Side-chain edits in an antibody Fv designed against CutA

The starting design was an antibody Fv modeled against the divalent-cation tolerance protein CutA from a Planctomycetota bacterium, with its heavy chain (HC) forming most of the interface and its light chain (LC) the remainder. All structures and binding outcomes described here were computed, and none was tested by experiment.

Target sequence: MTTEEHKEQRPTPAPGLAAAQAARLVCTSAPDEATAHRLARDLVQARLAACVQCVPGATSIYRWENAVEEAREVLLSIKTRQEQLEAIAAYLAREHPYDLPELVVLTPESLGAEYLAWLLAETET

Starting design: VH: EVQLQQSGAELVRPGASVKLSCTASGFSLTLHHIHWVKQRPEQGLEWIGRINSYFGLTEYDPSFQGKATITADTSSNTAYLELSSLTSEDTAVYYCTRLDIRGDRLFAYWGQGTSVTVSS VL: DIQMTQSPASLSASVGETVTITCRASGNIDNYLAWYQQKQGKSPQLLVYNADNLEDGVPSRFSGSGSGTQYSLKINSLQPEDFGSYYCQHYNYRPPFTFGGGTKLEVK

The predicted pose of the binder on its target:
């Protein structure tokens, strides 16, 4: 007789995990840490994001105007919900220093159940 | 190749309006902001404003509020600067420019300029 | 709004001399500063971006420096083609992206 799982007539969902629901990740980048932190603080303060991770030290190699260019960037990972995506895009259009900033949206397969609940609560419209 | 082709010289009377054009080639206006810059004869450069044509967003230097109106027609890939209530202080060359930031890099492209002369 | 104060307004120099032009911002612009050269009757051309990075094709006798609110353009060993007007501009994310008043560099 197993301890906890034998007590149920059918298995519970995988413990600690939930499907994404409205949760989304948004990737963007900034030219420096000061810009990344400004964007991150604005997004969290406006409740457009529950959390923004800023990761310095990226080297971006890209084609621009028929040349291969290189830049150092700070990556931003924006933890948000589907309903805030349009507002995030509009915010970046106004406040991001690039004319064409990275804007990549990902749907996670699953999240920690309590983390998901917190994320959705902090990004409530 | 990125190019900004501006409309021809204008001779206009005080109190009239004028609308200058800046046609982009080699890129889409919906992906890049267009800025406008004024240069009076023998004088420096003054930033007027910019347009994000995809979102319909404009920004102006406060000194040009009410004087300048920046618009764009994305179907013709053309930005416009309209100047109203013209005075002799509006006699200048007007440039359109594309100023892109990417990382620590700036890409700058300038039109050839349009001369506006306000004369009675 | 950020105001750019550029000096000197004019400068006379001879071929082979070294000159320095300065720009002061009324607030921190985080090295988002460009330098332009403008020859008579022509559009401005980018020389330096991000305070100290030379645009491709710009001769190495040009150099930019500075940080915060204080910036300089230095031209070592002037050549005949270097005479003309020079402008700084800030582009620190929020407009207006104002220019300095300019420096007219004339042959002595």
């Amino acid at each position: 007789m197993t301890t906890e799982e034998h007590k149920e007539q059918r298995p519970t969902p995988a413990p600690g995990l939930a499907a994404a629901q409205a949760a989304r990740l948004v990737c963007t980048s900034a030219p420096d840490e000061a810009t990344a932190h400004r964007l991150a603080r604005d997004l969290v303060q406006a409740r457009l994001a529950a959390c923004v991770q800023c990761v310095p030290g990226a080297t971006s190699i890209y084609r621009w105007e028929n040349a291969v260019e290189e830049a150092r960037e700070v990556l931003l990972s924006i933890k948000t919900r589907q309903e805030q995506l349009e507002a995030i895009a509009a915010y970046l259009a106004r406040e991001h220093p690039y004319d064409l900033p990275e804007l990549v949206v990902l749907t996670p397969e699953s999240l920690g159940a309590e983390y998901l609940a917190w994320l959705l609560a902090e990004t409530e419209t | 190749e990125v190019q900004l082709q501006q409309s021809g010289a204008e001779l206009v009377r005080p109190g009239a309006s004028v609308k200058l054009s800046c046609t982009a080639s080699g890129f889409s206006l919906t992906l890049h902001h267009i800025h406008w810059v004024k240069q009076r004869p023998e004088q420096g450069l003054e930033w007027i404003g910019r347009i994000n044509s995809y979102f319909g967003l404009t920004e102006y230097d406060p000194s040009f509020q009410g004087k300048a109106t920046i618009t764009a027609d994305t179907s013709s890939n053309t930005a416009y600067l309209e100047l109203s209530s013209l005075t002799s202080e509006d006699t200048a060359v007007y440039y359109c420019t594309r100023l892109d930031i990417r990382g620590d890099r700036l890409f700058a492209y300038w039109g050839q300029g349009t001369s506006v002369t306000v004369s009675s | 709004d950020i105001q750019m104060t550029q000096s000197p307004a004019s400068l006379s120099a001879s071929v082979g001399e070294t000159v320095t032009i300065t720009c002061r911002a009324s607030g921190n612009i985080d090295n988002y500063l460009a330098w332009y050269q403008q020859k008579q009757g022509k559009s401005p051309q980018l020389l330096v971006y991000n305070a100290d990075n030379l645009e491709d094709g710009v001769p190495s006798r040009f150099s930019g420096s500075g940080s915060g609110t204080q910036y300089s353009l230095k031209i070592n060993s002037l050549q005949p083609e270097d005479f003309g007007s020079y402008y700084c501009q800030h582009y620190n994310y929020r407009p207006p992206f104002t220019f300095g008043g300019g420096t007219k560099l004339e042959v002595k």

Numbering is sequential along each chain rather than by an antibody scheme. Binder residues carry the prefix HC or LC, and unprefixed residues belong to the target. CDR-H3 lay against the target's aromatic Tyr62, Trp64 and Tyr98 and its acidic Glu65 and Glu69. CDR-H1 met Trp64 and Asp99, while CDR-H2 rested on a helix at Ala93 and Arg94. The light chain reached Pro31, Asp32, Arg38 and Glu95. Each variant was made from the best design so far, called the incumbent, and its edits were carried forward only if it replaced that design.

The first variant, LC Tyr32Lys, replaced a ring that lay against target Pro31 and hydrogen-bonded to target Asp32. By the model, it was less likely to bind than the starting design. The lysine formed a salt bridge with Asp32 but lost Pro31, suggesting that the charge pair did not repay the loss of ring packing.

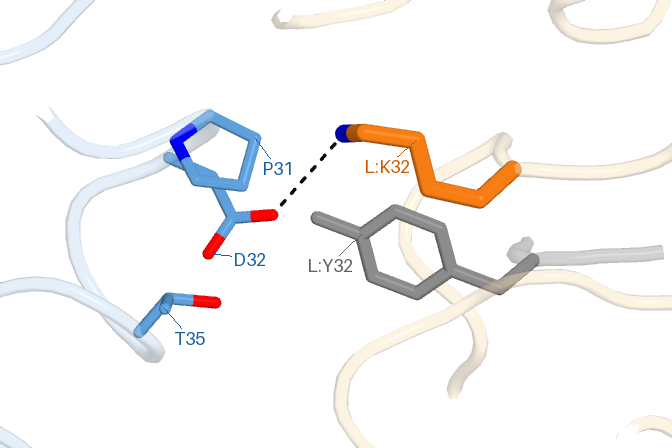
LC Tyr32Lys beside target Pro31, Asp32 and Thr35, with the old side chain gray, the new one orange and target residues blue. In every panel, a dashed line is a polar contact in that particular model; a bond that most other predictions lack is treated as absent in the text.

HC Asp104Glu and HC Arg105His changed an aspartate with no steady target contact and an arginine that grazed Tyr62 and Glu69. The model rated this variant more likely to bind, and it became the incumbent. The glutamate still had no stable partner, and the histidine only brushed Glu69, so the contacts did not explain the gain.

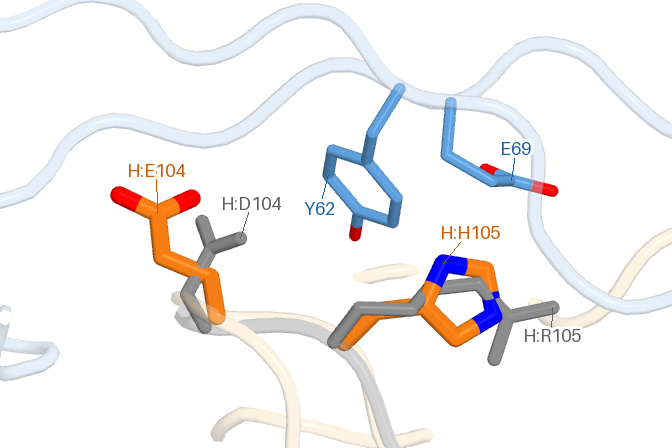
HC Arg105His and HC Asp104Glu with target Tyr62 and Glu69.

HC Phe55Tyr, at a ring resting on Ala93, was combined with LC Tyr32Lys, at the contact with target Pro31 and Asp32. The predicted likelihood of binding was about the same, and the incumbent stayed. The new tyrosine kept Ala93, the lysine again paired with Asp32, and LC Asp30 came near that same carboxylate. The heavy-chain edit may have offset the lysine's cost, although the background had also changed since the first variant.

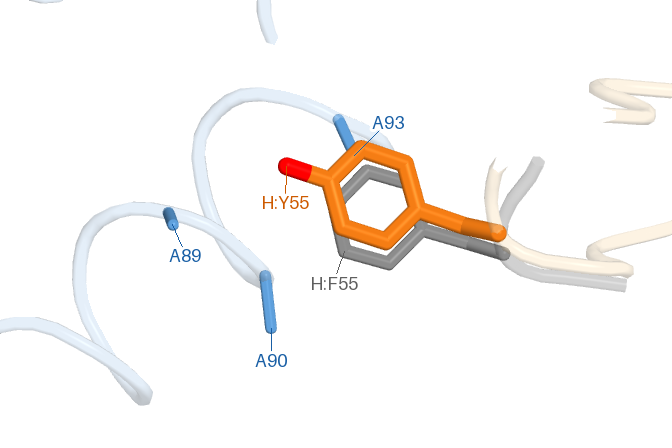
HC Phe55Tyr beside target Ala89, Ala90 and Ala93.

HC Leu99Ser altered a CDR-H3 leucine in only marginal contact with target Asp99. This variant was far less likely to bind, by the model, and could not be placed on the target with confidence. Because the leucine contributed so little directly, its hydrophobic bulk may instead have supported the shape of the loop.

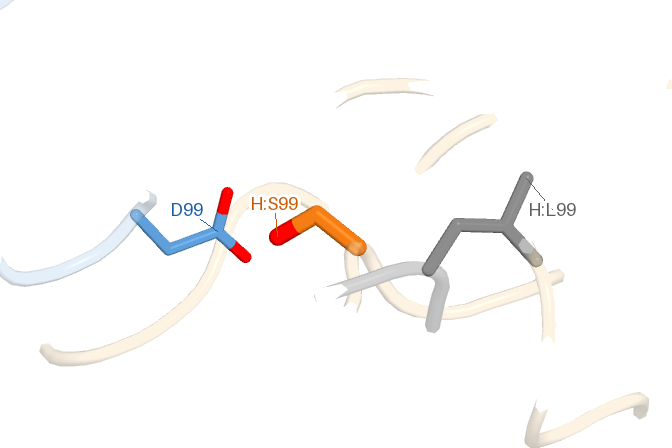
HC Leu99Ser, laid onto the incumbent's pose, near target Asp99.

The next variant combined HC His32Asp, HC His33Phe and HC Asp100Asn. HC His32 and HC Asp100 lay against Trp64, the latter also close to the like charges of Glu65 and Asp99, while HC His33 held Asp99 through backbone and side-chain hydrogen bonds. Binding became far less likely in the model, and no reliable pose emerged. Losing a hydrogen-bonding side chain and adding an acid near an acidic surface were plausible causes, but no edit was isolated.

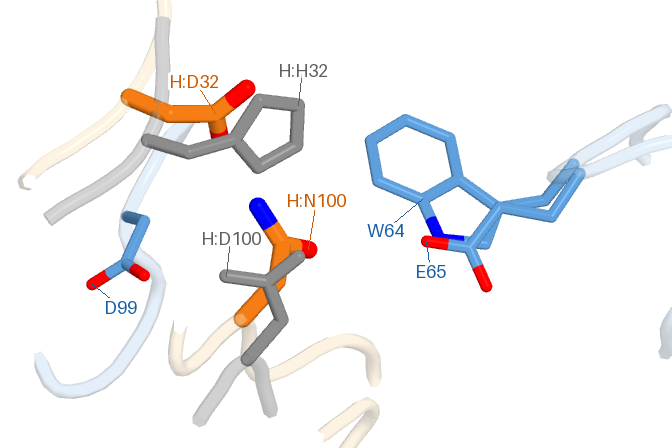
HC Asp100Asn and HC His32Asp with target Trp64, Glu65 and Asp99.

HC Leu57Val shortened a CDR-H2 side chain that touched both Ala93 and Arg94. The model judged it less likely to bind. Valine retained only Arg94, probably because it lacked the reach to cover Ala93 on the helix.

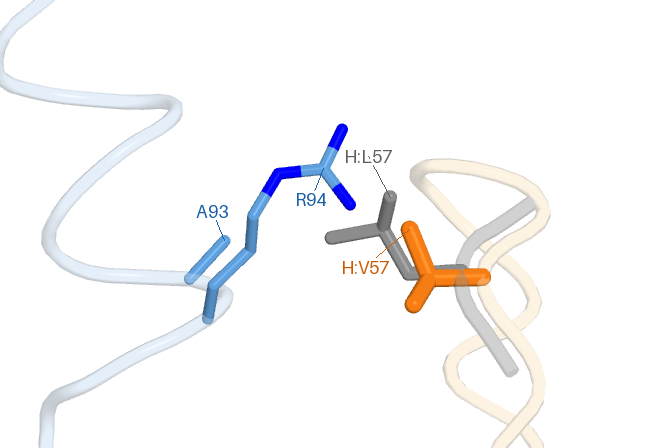
HC Leu57Val beside target Ala93 and Arg94.

HC Arg102Met, HC His105Asn and LC Tyr93Gln were made together. The arginine had lain against Tyr62 and Tyr98 and bonded to the Leu100 backbone, the histidine had skimmed Glu69, and the tyrosine had leaned on Arg38. By the model, the variant was about as likely to bind as the incumbent, which was retained. Methionine preserved the aromatic contacts, asparagine hydrogen-bonded to Tyr62 and the Glu70 backbone, and glutamine bonded to Thr35 and Arg38. These and other gains may have been canceled by the loss of the Leu100 bond and of a bond between HC His33 and Asp99.

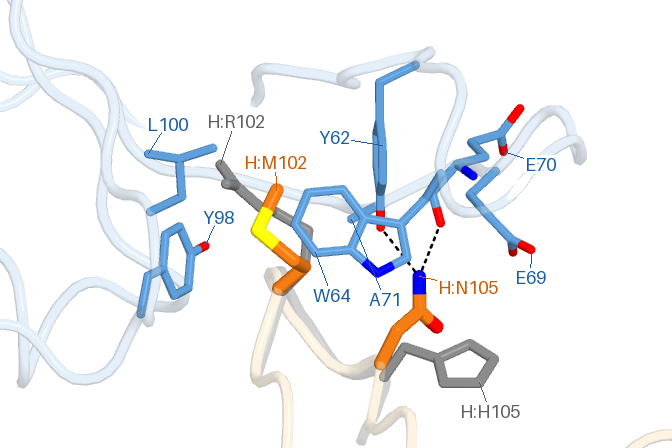
HC Arg102Met and HC His105Asn among target residues including Tyr62, Glu70, Tyr98 and Leu100.

HC Phe55Tyr, HC Phe107Tyr and HC Tyr109His changed three rings, which respectively rested on Ala93, lay against Trp64 and Glu69, and grazed Glu65. This combination was more likely to bind, by the model, and all three edits were carried forward. HC Tyr107 kept its packing and added hydrogen bonds to Tyr62 and Glu69, HC His109 bonded to Glu65, and HC Tyr55 stayed on Ala93. HC Glu104 also settled against Ala71. Adding polar bonds without giving up ring contacts probably helped, though the credit could not be divided.

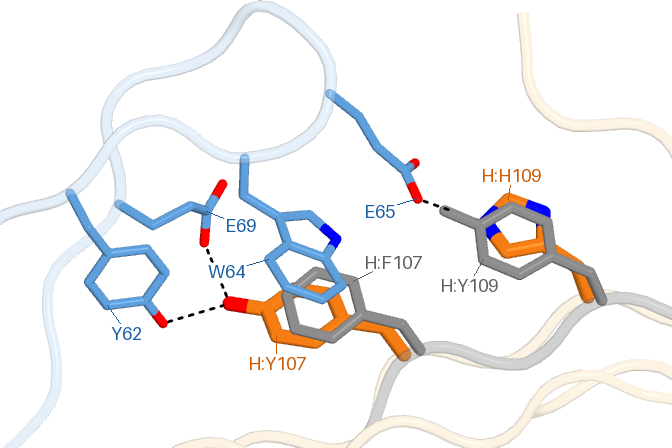
HC Phe107Tyr and HC Tyr109His with target Tyr62, Trp64, Glu65 and Glu69.

Another variant joined HC His33Asn, HC Tyr107Phe and LC Phe97Trp. The histidine had bonded to Asp99 and the tyrosine to Tyr62 and Glu69, whereas the phenylalanine had no steady target partner. The model found binding far less likely. The pose shifted, and although asparagine kept one bond to Asp99, the backbone bond disappeared, HC Phe107 made no lasting contact, and HC Ile101 left Tyr98. New bonds from HC Arg50 to the helix backbone apparently did not compensate. Any of the three edits could have caused the shift.

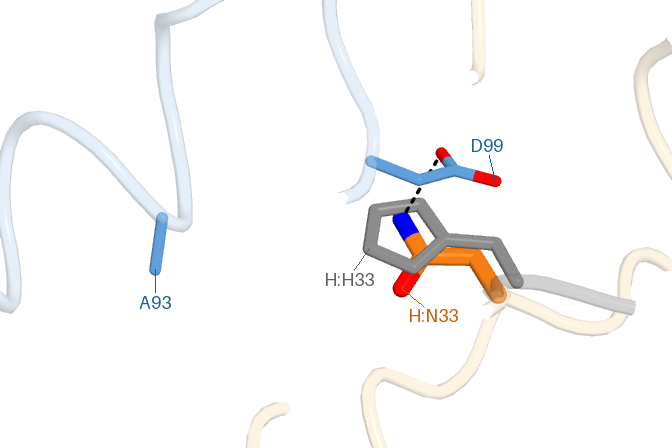
HC His33Asn with target Ala93 and Asp99.

HC His105Asn was then made alone, at a histidine that by now touched Ala71 and hydrogen-bonded to the Glu70 backbone. Binding was more likely, by the model, and this variant became the incumbent. Asparagine gave up Ala71 but kept the backbone bond and added one to Tyr62. Its compact amide, able both to donate and to accept hydrogen bonds, seemed suited to bridging the two. Companion edits or the different background may have hidden this benefit earlier.

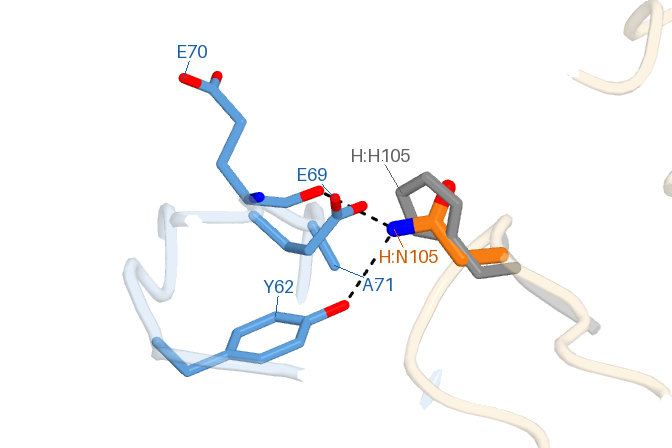
HC His105Asn beside target Tyr62, Glu69, Glu70 and Ala71.

HC Leu31Lys and HC Leu57Trp replaced one leucine that brushed Asp99 and Leu100 and another that rested on Ala93. The modeled likelihood of binding was essentially unchanged, and neither edit was kept. Lysine lay against Leu100, tryptophan covered Ala93 and Arg94, HC Tyr55 reached Ala90, and LC Tyr93 bonded to Arg38. The helix appeared to tolerate a larger neighbor, but the extra contacts brought no evident advantage.

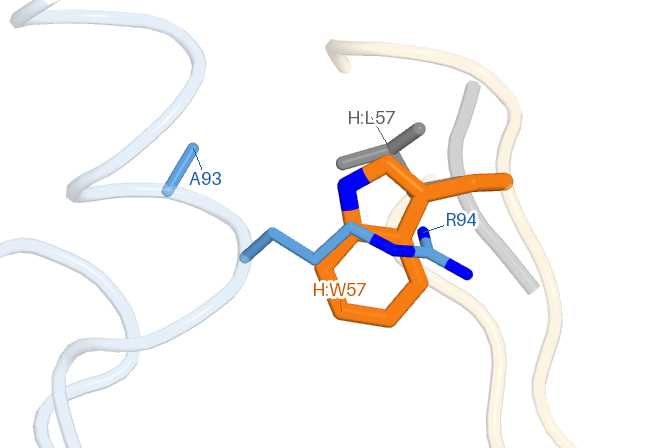
HC Leu57Trp beside target Ala93 and Arg94.

HC Tyr55Met and HC His109Tyr exchanged the ring on Ala93 and the histidine bonded to Glu65. According to the model, the pair was less likely to bind. Methionine still touched Ala93, but the restored tyrosine only grazed Trp64 and Glu65. The missing hydrogen bond was the most visible explanation, although removing the ring at HC position 55 may also have mattered.

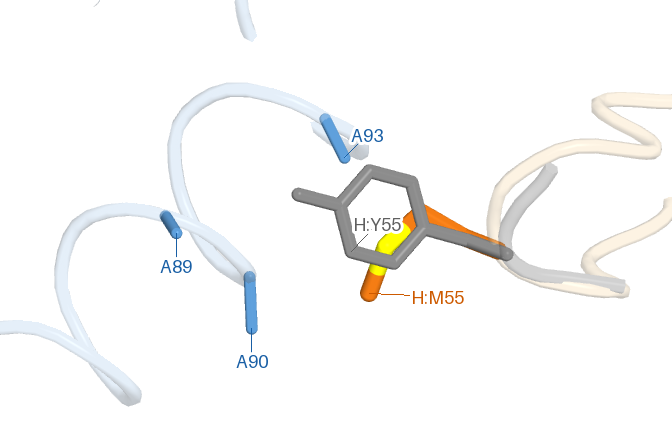
HC Tyr55Met beside target Ala89, Ala90 and Ala93.

HC Arg98Ile replaced the arginine that formed a salt bridge with Glu65. The variant was predicted to be less likely to bind. Isoleucine made no steady target contact, HC Tyr107 lost Glu69, and LC Tyr32 lost Pro31, while HC Asp100 gained contact with Asp99. The salt bridge probably both complemented the acidic surface and helped to position the Fv.

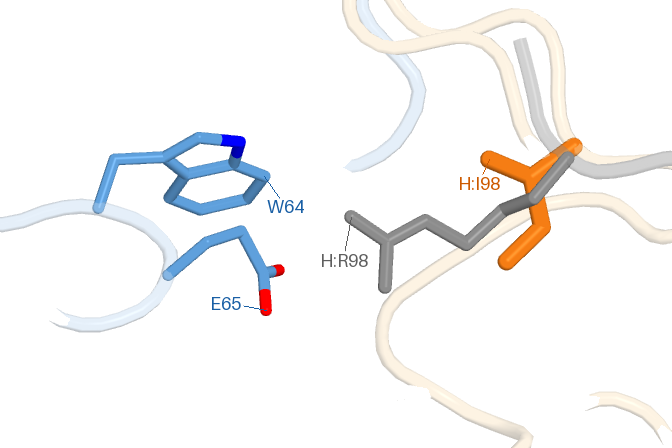
HC Arg98Ile with target Trp64 and Glu65.

HC Leu57Val, LC Tyr32Asp and LC Arg94Asp altered, respectively, the contact with Ala93, the contacts with target Pro31 and Asp32, and a salt bridge with Glu95. The model rated the result less likely to bind. HC Val57 and LC Asp94 had no stable partners, and LC Asp32 sat close to the like charge of target Asp32. Lost packing and acids placed opposite acids could each have contributed.

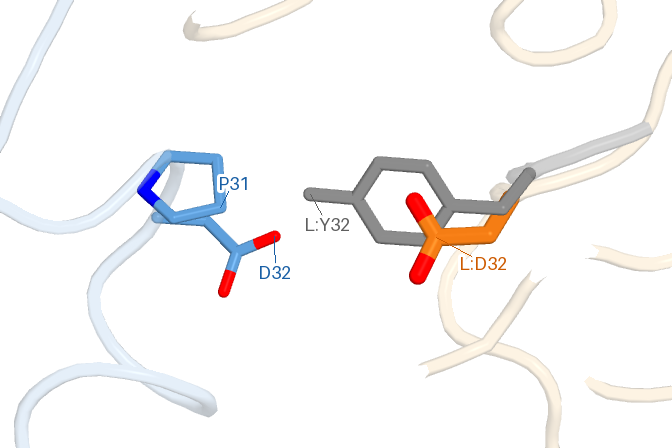
LC Tyr32Asp beside target Pro31 and Asp32.

HC Glu104Arg, HC Tyr107Asn and LC Tyr32Phe came next. In the incumbent, the glutamate touched Ala71 and held Arg72 by a salt bridge and a bond to its backbone. HC Tyr107 engaged Tyr62, Trp64 and Glu69, and LC Tyr32 engaged Pro31 and Asp32. By the model, this variant was far less likely to bind. Arginine found no steady partner, asparagine only brushed Trp64 and Glu69, and phenylalanine kept its packing without the hydrogen bond. Weakening three sites at once probably explained the size of the drop.

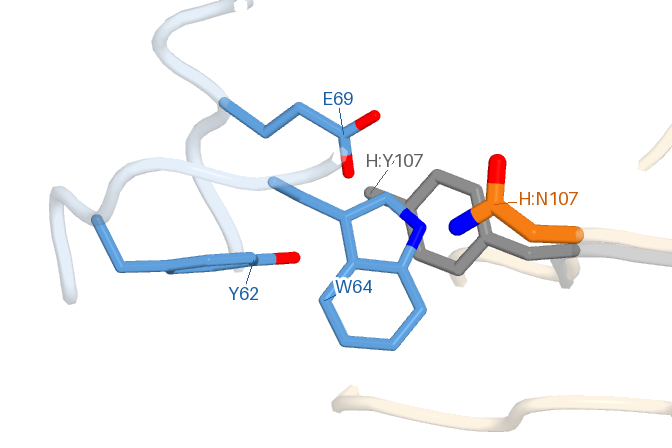
HC Tyr107Asn with target Tyr62, Trp64 and Glu69.

HC Leu31Asn, at the leucine skimming Asp99 and Leu100, was paired with LC Tyr32Phe, at the tyrosine on target Pro31 and Asp32. Binding was less likely in the model. The asparagine remained as peripheral as the leucine. Phenylalanine preserved the packing but could not hydrogen-bond to Asp32, and LC Asp30 drew near that acid. This pointed to a role for the tyrosine hydroxyl, without excluding a cost from the other edit.

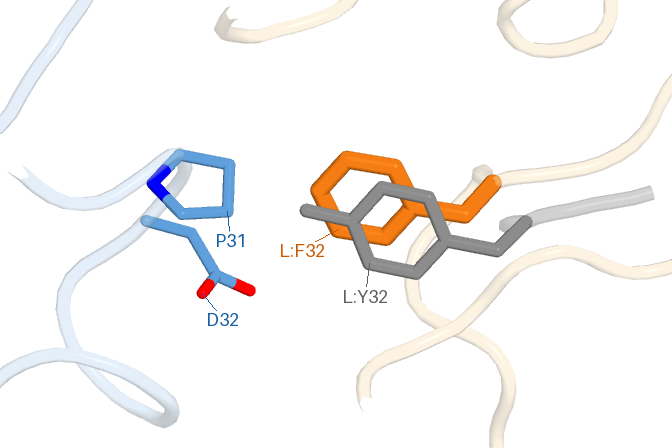
LC Tyr32Phe beside target Pro31 and Asp32.

HC Leu31Asn was also combined with HC Arg102Ser and HC Tyr107Phe. Besides the peripheral leucine, these replaced an arginine that lay against Tyr62 and Tyr98 and now paired with Glu73, and the tyrosine bonded to Tyr62 and Glu69. The model judged the variant far less likely to bind and gave it no dependable placement. Serine was probably too short to cover the target's rings as arginine and methionine had, and losing the HC Tyr107 hydroxyl may have compounded this.

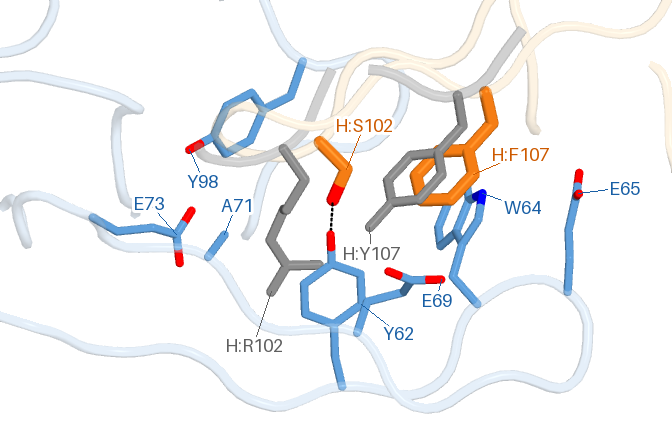
HC Arg102Ser and HC Tyr107Phe among target residues including Tyr62, Trp64, Glu69, Glu73 and Tyr98.

The best design overall was the incumbent established by the single edit HC His105Asn. It differed from the start by HC Phe55Tyr, HC Asp104Glu, HC Arg105Asn, HC Phe107Tyr and HC Tyr109His. By the model, it was far more likely to bind than the starting design, and its interface was predicted with confidence.

Final design: VH: EVQLQQSGAELVRPGASVKLSCTASGFSLTLHHIHWVKQRPEQGLEWIGRINSYYGLTEYDPSFQGKATITADTSSNTAYLELSSLTSEDTAVYYCTRLDIRGENLYAHWGQGTSVTVSS VL: DIQMTQSPASLSASVGETVTITCRASGNIDNYLAWYQQKQGKSPQLLVYNADNLEDGVPSRFSGSGSGTQYSLKINSLQPEDFGSYYCQHYNYRPPFTFGGGTKLEVK

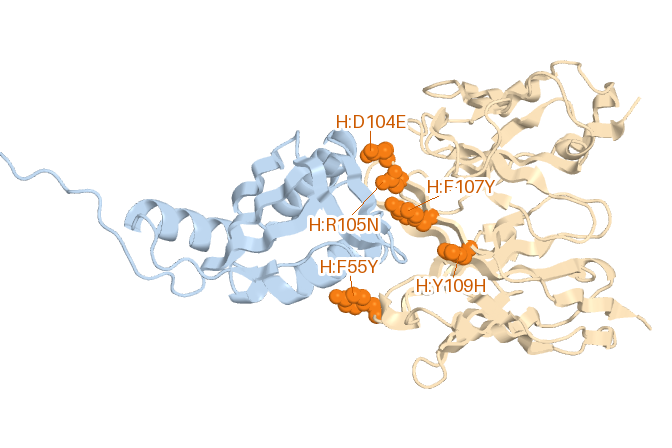
The final complex, with the target pale blue, the binder pale orange and the side chains that differ from the start as orange spheres.

Taken together, the predictions favored a CDR-H3 that covered the target's Tyr62, Trp64 and Tyr98 while bonding to the polar groups around them. That meant tyrosine at HC 107, asparagine at HC 105 and a long side chain at HC 102, with HC Arg98 and HC His109 facing Glu65 and HC Glu104 facing Arg72. Around this core, they favored HC His33 on Asp99, a ring at HC 55 and at least leucine's reach at HC 57 against Ala93, LC Tyr32 on Pro31 and Asp32, and LC Arg94 opposite Glu95. Single edits supported the choices at HC 57, 98, 99 and 105 and LC 32, whereas the rest were inferred from combinations. The predictions argued against shortening packing side chains, removing bonded tyrosine hydroxyls, setting acids against target acids, and making HC Leu99 small and polar, however little it touched the target.